# Reshaping a minibinder against a DUF1828 domain-containing protein

A phenylalanine stands on a helix of the target, a DUF1828 domain-containing protein, between an alanine and nearby glutamates. The site extends from that helix across neighboring loops and strands. Every structure and binding effect described here was computed, not measured.

Target sequence: MGLKEQICRAFCENVRITAFSGGVAICTPYKNFISGDLIGIYALGPKSGLYRLVDNALTIAFLEAEGATMDAASRREALSQILVQHGAAYDEEMGEIFIDGITEADLPKAVLEFSALLLRLNDLILLTVERVKNAFEDDVRAAIRDEMDKRHVRYVEGQPVSPDLTDVTPDMVFYPEDRDPVALFIATNDSKLWQAMLLRVIADSERHLPLSVVAVLETETSVSQKVRLQADNRLDAAPRYKSGPIDTIQRIARVVVGNEAATVH

Starting binder, 86 residues: MSEFEEELLEEAERILERFARIVKRRGPDAFDGPDDDGRSAEEIFLNRLRHLFERIQERYGVDYDFENEEEFIEELLEEFREELYR

The binder met the site with its first helix, its second helix and the loop between them. Each variant was compared with the reference, the best design up to that point. Substitutions are always in the binder, and target residues are labeled as such.

## 1. Positions 19, 21, 26 and 30

Following Phe19 to Leu, Arg21 to Tyr, Arg26 to Pro and Ala30 to Gln, the binder was predicted to bind less tightly. It could not be placed reliably. In the reference, Phe19 lay against target Leu58, Arg21 reached target Glu93, and Ala30's backbone hydrogen-bonded to target Asn56. Arg26 formed a salt bridge with target Glu96, which proline cannot do, but the cause could not be assigned to one substitution.

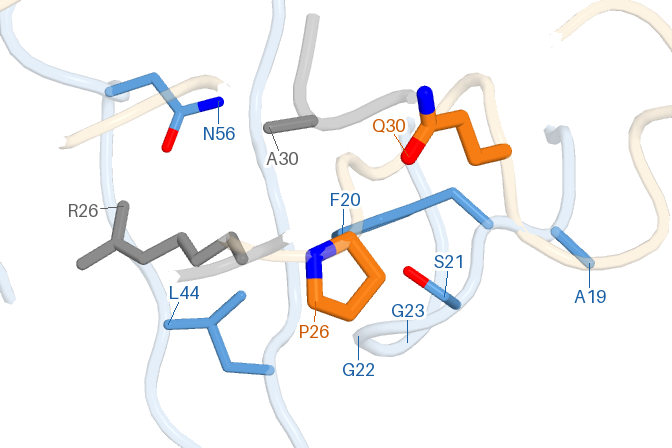
Arg26 to Pro and Ala30 to Gln near target Phe20, Ser21, Leu44 and Asn56, with old side chains gray, new ones orange and target residues blue. These views use one predicted model apiece and draw its polar contacts as dashes; the text goes by what most predictions agree on, which may be fewer bonds.

## 2. Positions 39, 51, 59 and 61

The form carrying Arg39 to Leu, His51 to Ile, Arg59 to Leu and Gly61 to Arg performed on a par with the reference in prediction. Loop position 39 lost its salt bridge to target Asp37. On the second helix, Ile51 still touched target Phe62, while Leu59 traded a hydrogen bond to target Ala65's backbone for packing against target Glu66 and Val132. Arg61 only grazed the target. Gains and losses may have canceled, and the reference stayed.

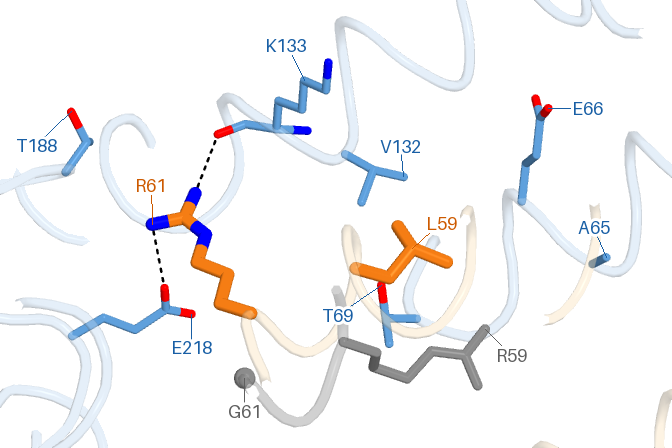
Arg59 to Leu and Gly61 to Arg near target Ala65, Glu66, Val132 and Lys133.

## 3. Positions 22 and 31

The variant with Ile22 to Leu and Phe31 to Asn was predicted to perform worse and had no dependable pose. Ile22, on the first helix, had rested against target Asn56, and Phe31, in the loop, against target Asn56 and Leu58. Either the altered branching or the loss of the ring could have spoiled that fit.

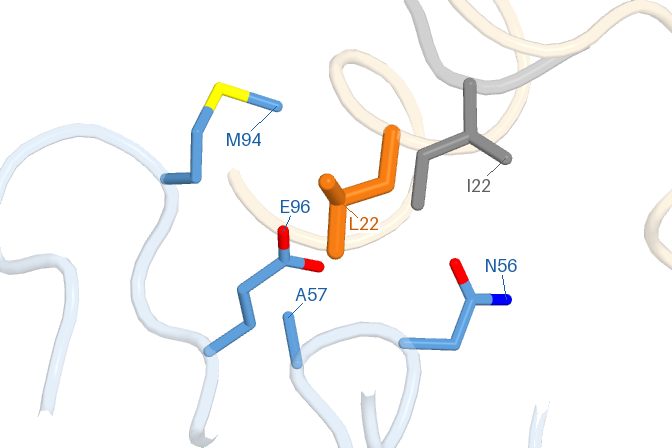
Ile22 to Leu near target Asn56, Ala57, Met94 and Glu96.

## 4. Positions 21, 26, 29 and 31

The variant combining Arg21 to Gly, Arg26 to Ala, Asp29 to Ser and Phe31 to Leu was expected to bind worse. No convincing complex emerged. Every side chain shrank, putting at risk Arg26's salt bridge, Asp29's hydrogen bonding to target Ser21 and Phe31's packing. Glycine can also destabilize a helix.

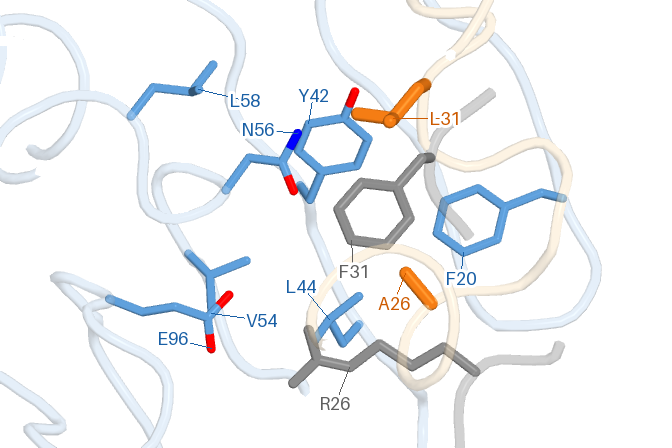
Arg26 to Ala and Phe31 to Leu near target Leu44, Asn56, Leu58 and Glu96.

## 5. Position 15

Given Ile15 to Gln, the model expected improved binding. Ile15, on the first helix, had made no consistent contact, and Gln15 merely brushed target Ala61, so its own contacts explained little. Elsewhere, Leu52 gained packing against target Ala61 and Phe62, and Ile56 against target Ala65, while Phe31 left target Leu58 and Arg48 left target Phe62. The benefit may have come from a resettling of the helices. This variant became the reference.

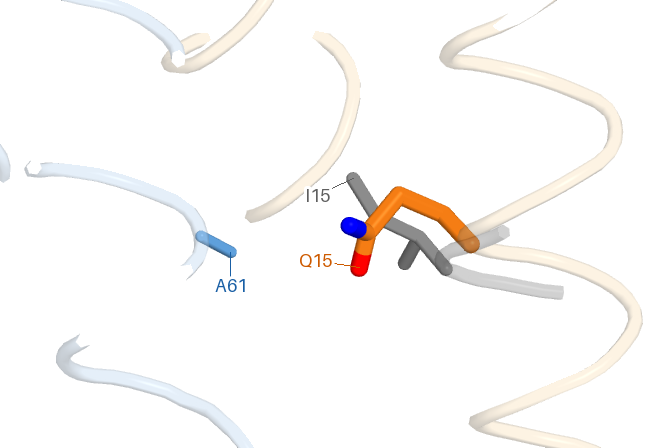
Ile15 to Gln beside target Ala61.

## 6. Positions 22, 27, 34 and 55

For Ile22 to Val, Gly27 to Ala, Pro34 to Leu and Arg55 to Lys, the predicted effect was strongly unfavorable. The binder's placement became uncertain. Ile22 had packed against target Asn56 and Met94, Pro34 against target Cys27, and Arg55 had paired with target Glu66. Gly27 had scarcely reached target Ser21. The shorter valine or a disturbed loop backbone were plausible causes, though neither was isolated.

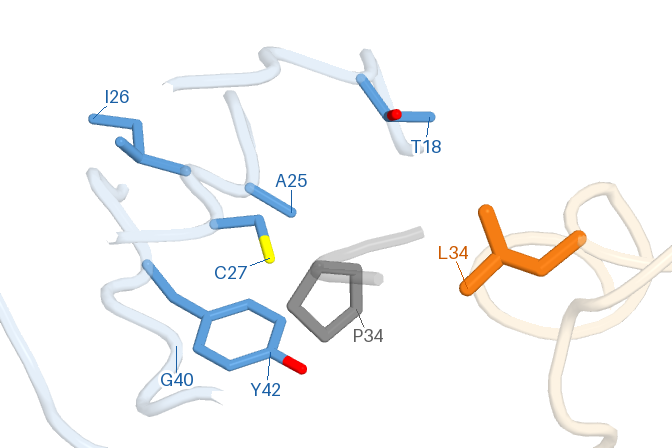
Pro34 to Leu near target Thr18, Ala25, Cys27 and Tyr42.

## 7. Positions 26 and 34

Following Arg26 to Tyr and Pro34 to Phe, the binder was expected to hold the target less tightly, and it found no reliable pose. Arg26 had laid its long side chain against target Leu44, hydrogen-bonded to target Asn56 and paired with target Glu96. Tyrosine lacks that charge, though a bulky ring replacing Pro34 beside target Cys27 could also have interfered.

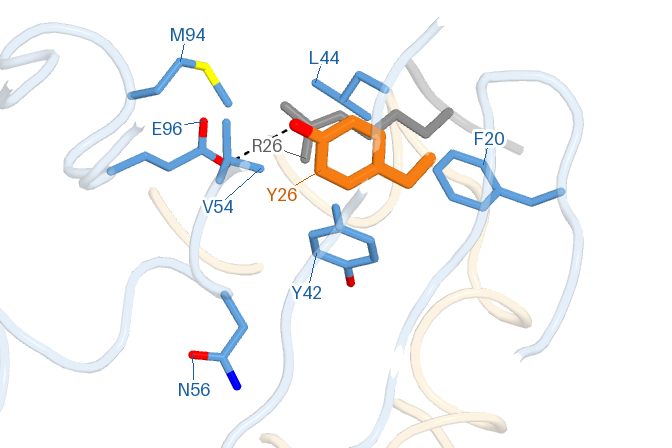
Arg26 to Tyr near target Phe20, Leu44, Asn56 and Glu96.

## 8. Positions 26, 31, 33 and 56

The form with Arg26 to Ile, Phe31 to Pro, Gly33 to Lys and Ile56 to Phe performed far worse in prediction. Its binding mode was unresolved. Besides removing Arg26's charge, it took Phe31's ring away from target Asn56, added bulk where Gly33 skimmed target Thr18 and Ala25, and enlarged the residue facing target Ala65. Proline and the loss of glycine may both have constrained the loop.

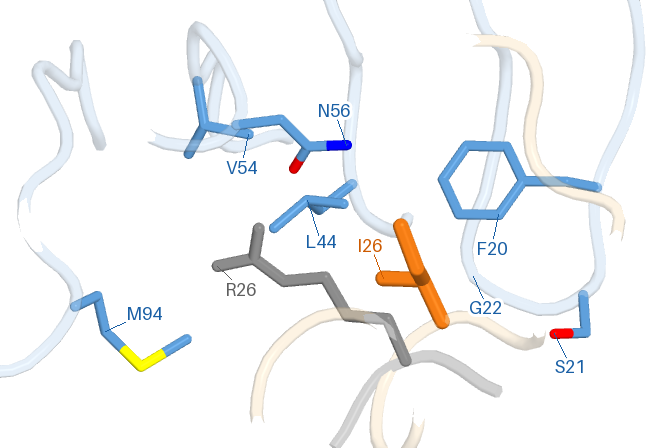
Arg26 to Ile near target Phe20, Ser21, Leu44 and Asn56.

## 9. Position 3

The Glu3 to Arg variant was predicted to perform on par with the reference. Neither residue, near the start of the first helix, made lasting contact with the target, which probably explained why reversing the charge mattered so little. The substitution was not kept.

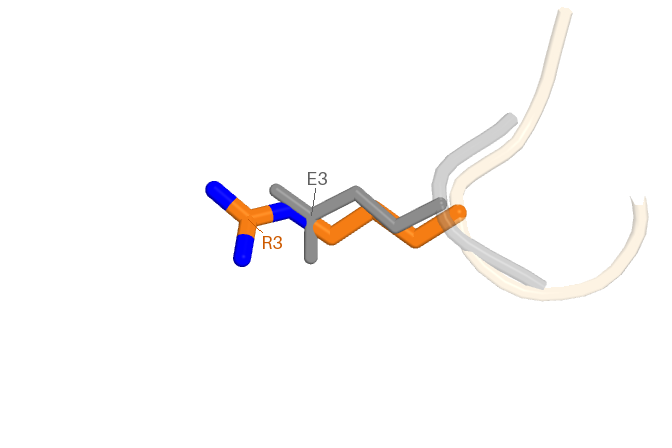
Glu3 to Arg, with no target residue close enough to be drawn.

## 10. Position 21

The Arg21 to Ala variant was expected to bind about as well. Arg21, on the first helix, had formed a salt bridge and a hydrogen bond with target Glu93, whereas alanine kept only the packing against target Met94. Exposed ion pairs often contribute little because water competes for both partners, which may have applied here. The reference retained Arg21.

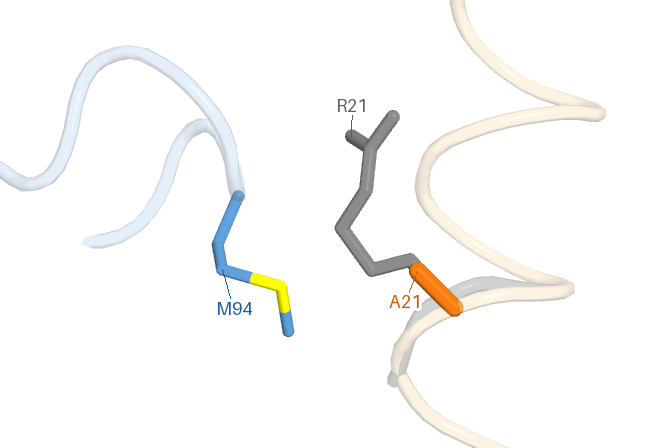
Arg21 to Ala beside target Met94.

## 11. Positions 31 and 48

Given Phe31 to Tyr and Arg48 to Tyr, the model expected greatly improved binding. Tyr31 kept a ring against target Asn56, added a hydrogen bond to its backbone and regained contact with target Leu58. On the second helix, Arg48 had hydrogen-bonded to the backbone of target Asn56 and Ala57; Tyr48 instead lay against target Ala61 and Phe62.

Tyrosine offers both a broad nonpolar face and a hydroxyl, which plausibly suited this mix of hydrophobic side chains and accessible backbone. The individual contributions were not separated, and both substitutions entered the reference.

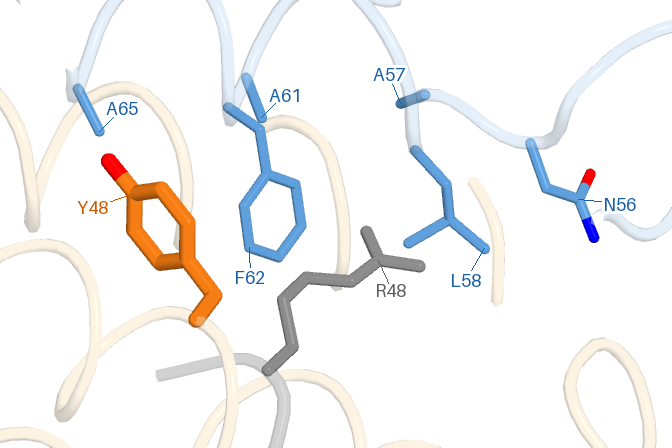
Arg48 to Tyr near target Asn56, Leu58, Ala61 and Phe62.

## 12. Positions 11, 14, 51 and 55

For Glu11 to Leu, Arg14 to Lys, His51 to Phe and Arg55 to Lys, the predicted effect was favorable. On the first helix, Leu11 packed against target Glu64, possibly relieving repulsion between acids, and Lys14 formed a salt bridge with that glutamate where Arg14 had made only glancing contact. On the second, Phe51 gave up histidine's hydrogen bond to target Glu66 but added target Ala65 to its packing against target Ile34 and Phe62. Lys55 preserved the salt bridge to target Glu66.

Gln15 and Tyr48 also gained hydrogen bonds to the backbone of target Ala57 and Ala61, respectively. The substitutions were carried forward as a group, with none individually credited.

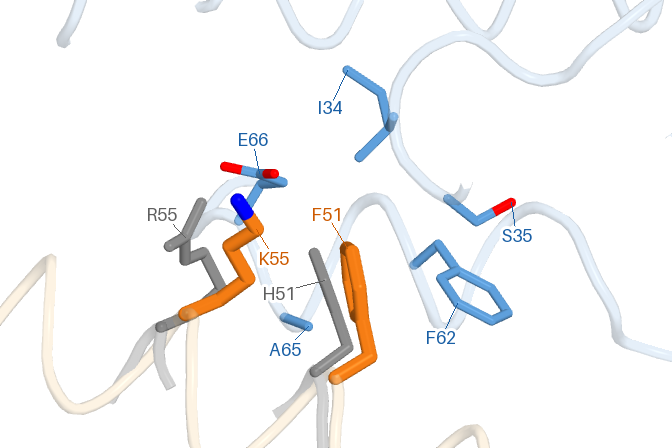
His51 to Phe and Arg55 to Lys near target Ile34, Phe62, Ala65 and Glu66.

## 13. Position 48

Following Tyr48 to Leu, the binder was predicted to bind less tightly. Leucine still packed against target Ala61 and Phe62 but lost the hydrogen bond to target Ala61's backbone. Gln15 and Arg59 also changed contacts. This single substitution suggested that tyrosine's hydroxyl, its ring or both supplied something that aliphatic packing could not.

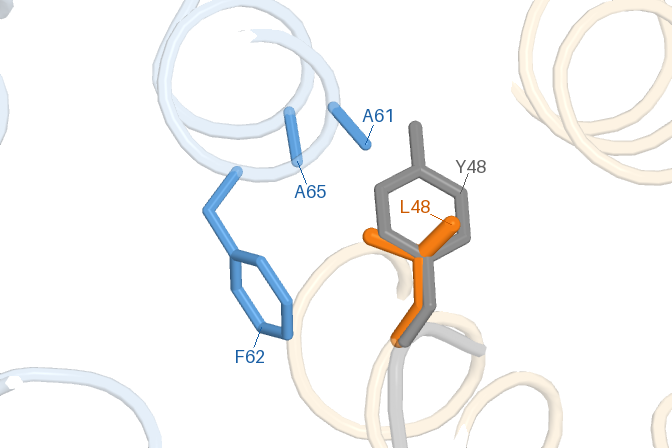
Tyr48 to Leu near target Ala61, Phe62 and Ala65.

## 14. Positions 29, 44, 55 and 59

The form with Asp29 to Tyr, Ile44 to Met, Lys55 to Gln and Arg59 to Gln performed worse than the reference in prediction. The pose shifted. Tyr29 lost aspartate's hydrogen bonding to target Ser21, neutral Gln55 lost the salt bridge to target Glu66, and Gln59 no longer hydrogen-bonded to target Ala65's backbone. Met44 gained packing against target Leu58, apparently too little to compensate.

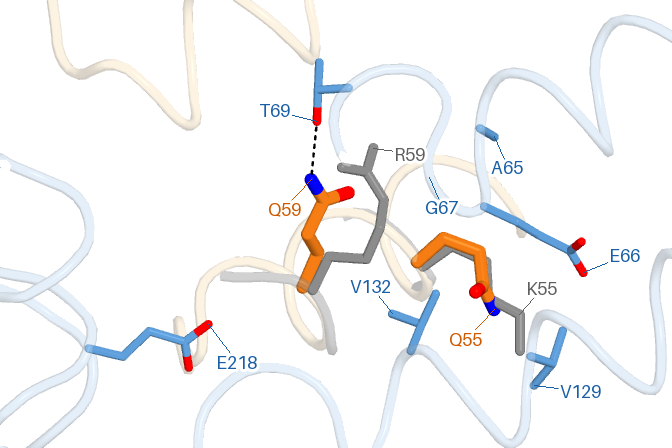
Arg59 to Gln and Lys55 to Gln near target Ala65, Glu66, Gly67 and Thr69.

## 15. Position 34

The Pro34 to Leu variant was predicted to perform on par with the reference. Proline had rested against target Arg16 and Cys27, while leucine only brushed target Leu38, Gly40, Tyr42 and Leu58. Elsewhere, Asn47 gained a hydrogen bond to target Asp37. Proline was retained but seemed replaceable, making this substitution a less likely culprit in variant 6, although the background differed.

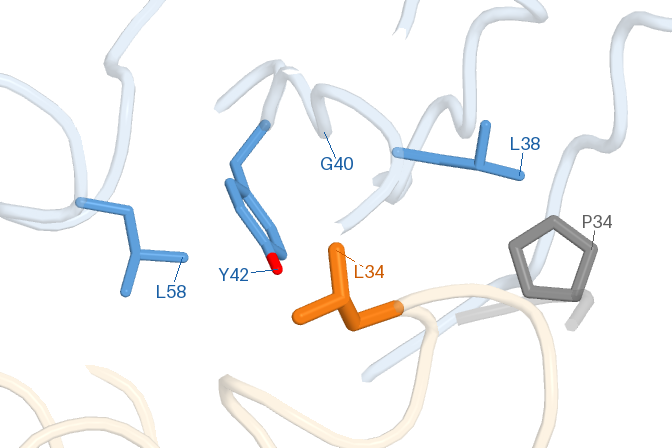
Pro34 to Leu near target Leu38, Gly40, Tyr42 and Leu58.

## 16. Position 22

The Ile22 to Met variant was expected to bind worse. Methionine touched the same target residues, Asn56 and Met94, so the local contacts did not explain the decline, though Tyr48 lost its hydrogen bond farther away. Together with the leucine and valine variants, which carried other changes, this suggested a preference for isoleucine's particular size and shape.

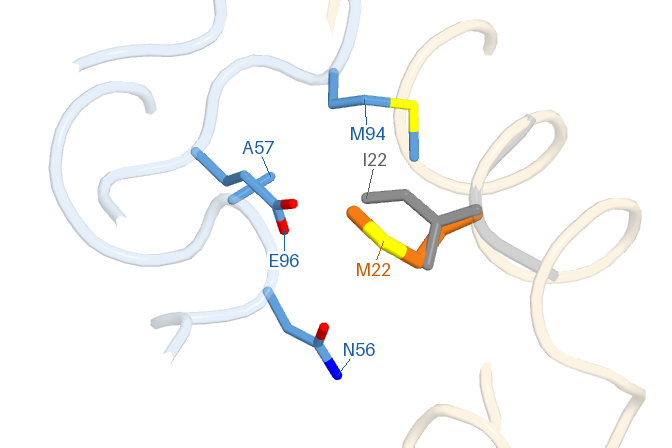
Ile22 to Met near target Asn56, Ala57, Met94 and Glu96.

## The resulting design and what the target wants

Variant 12 was the best overall, with a confidently modeled interface and far better predicted binding than the start. It carried Glu11 to Leu, Arg14 to Lys, Ile15 to Gln, Phe31 to Tyr, Arg48 to Tyr, His51 to Phe and Arg55 to Lys.

Final sequence: MSEFEEELLELAEKQLERFARIVKRRGPDAYDGPDDDGRSAEEIFLNYLRFLFEKIQERYGVDYDFENEEEFIEELLEEFREELYR

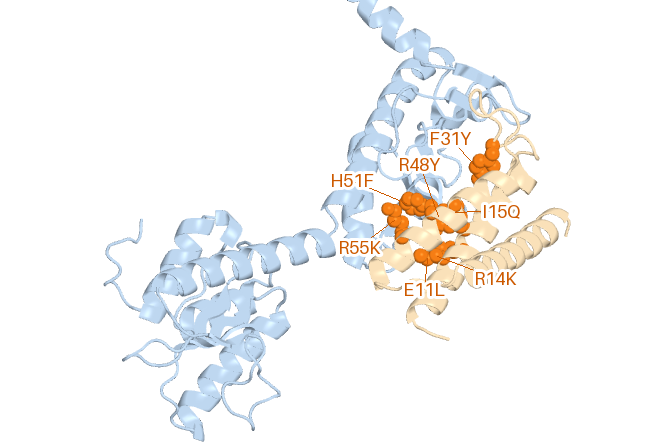
The whole final complex, with the target pale blue, the binder pale orange and side chains that differ from the start as orange spheres.

The predictions favored aromatic side chains over the target's nonpolar patches: tyrosine at binder position 31 against target Asn56 and Leu58, and tyrosine at 48 and phenylalanine at 51 around target Phe62. They also favored glutamine at 15 and isoleucine at 22. Single substitutions supported the choices at 15, 22 and 48, while the rest were judged in groups.

Around that packing, the favored design met the target's acids with positive charges: Lys14 and Arg18 at target Glu64, Lys55 at target Glu66, and Arg26 at target Glu96. Leu11 replaced an acid beside target Glu64, and Asp29 hydrogen-bonded to target Ser21. Binder positions 3, 21 and 34 each tolerated the substitution tested there alone.

The predictions argued against leucine at 48 and against replacing Ile22. They also cautioned against losing Arg26, Asp29 or the ring at 31, since every variant that did so fared worse, though always alongside other changes.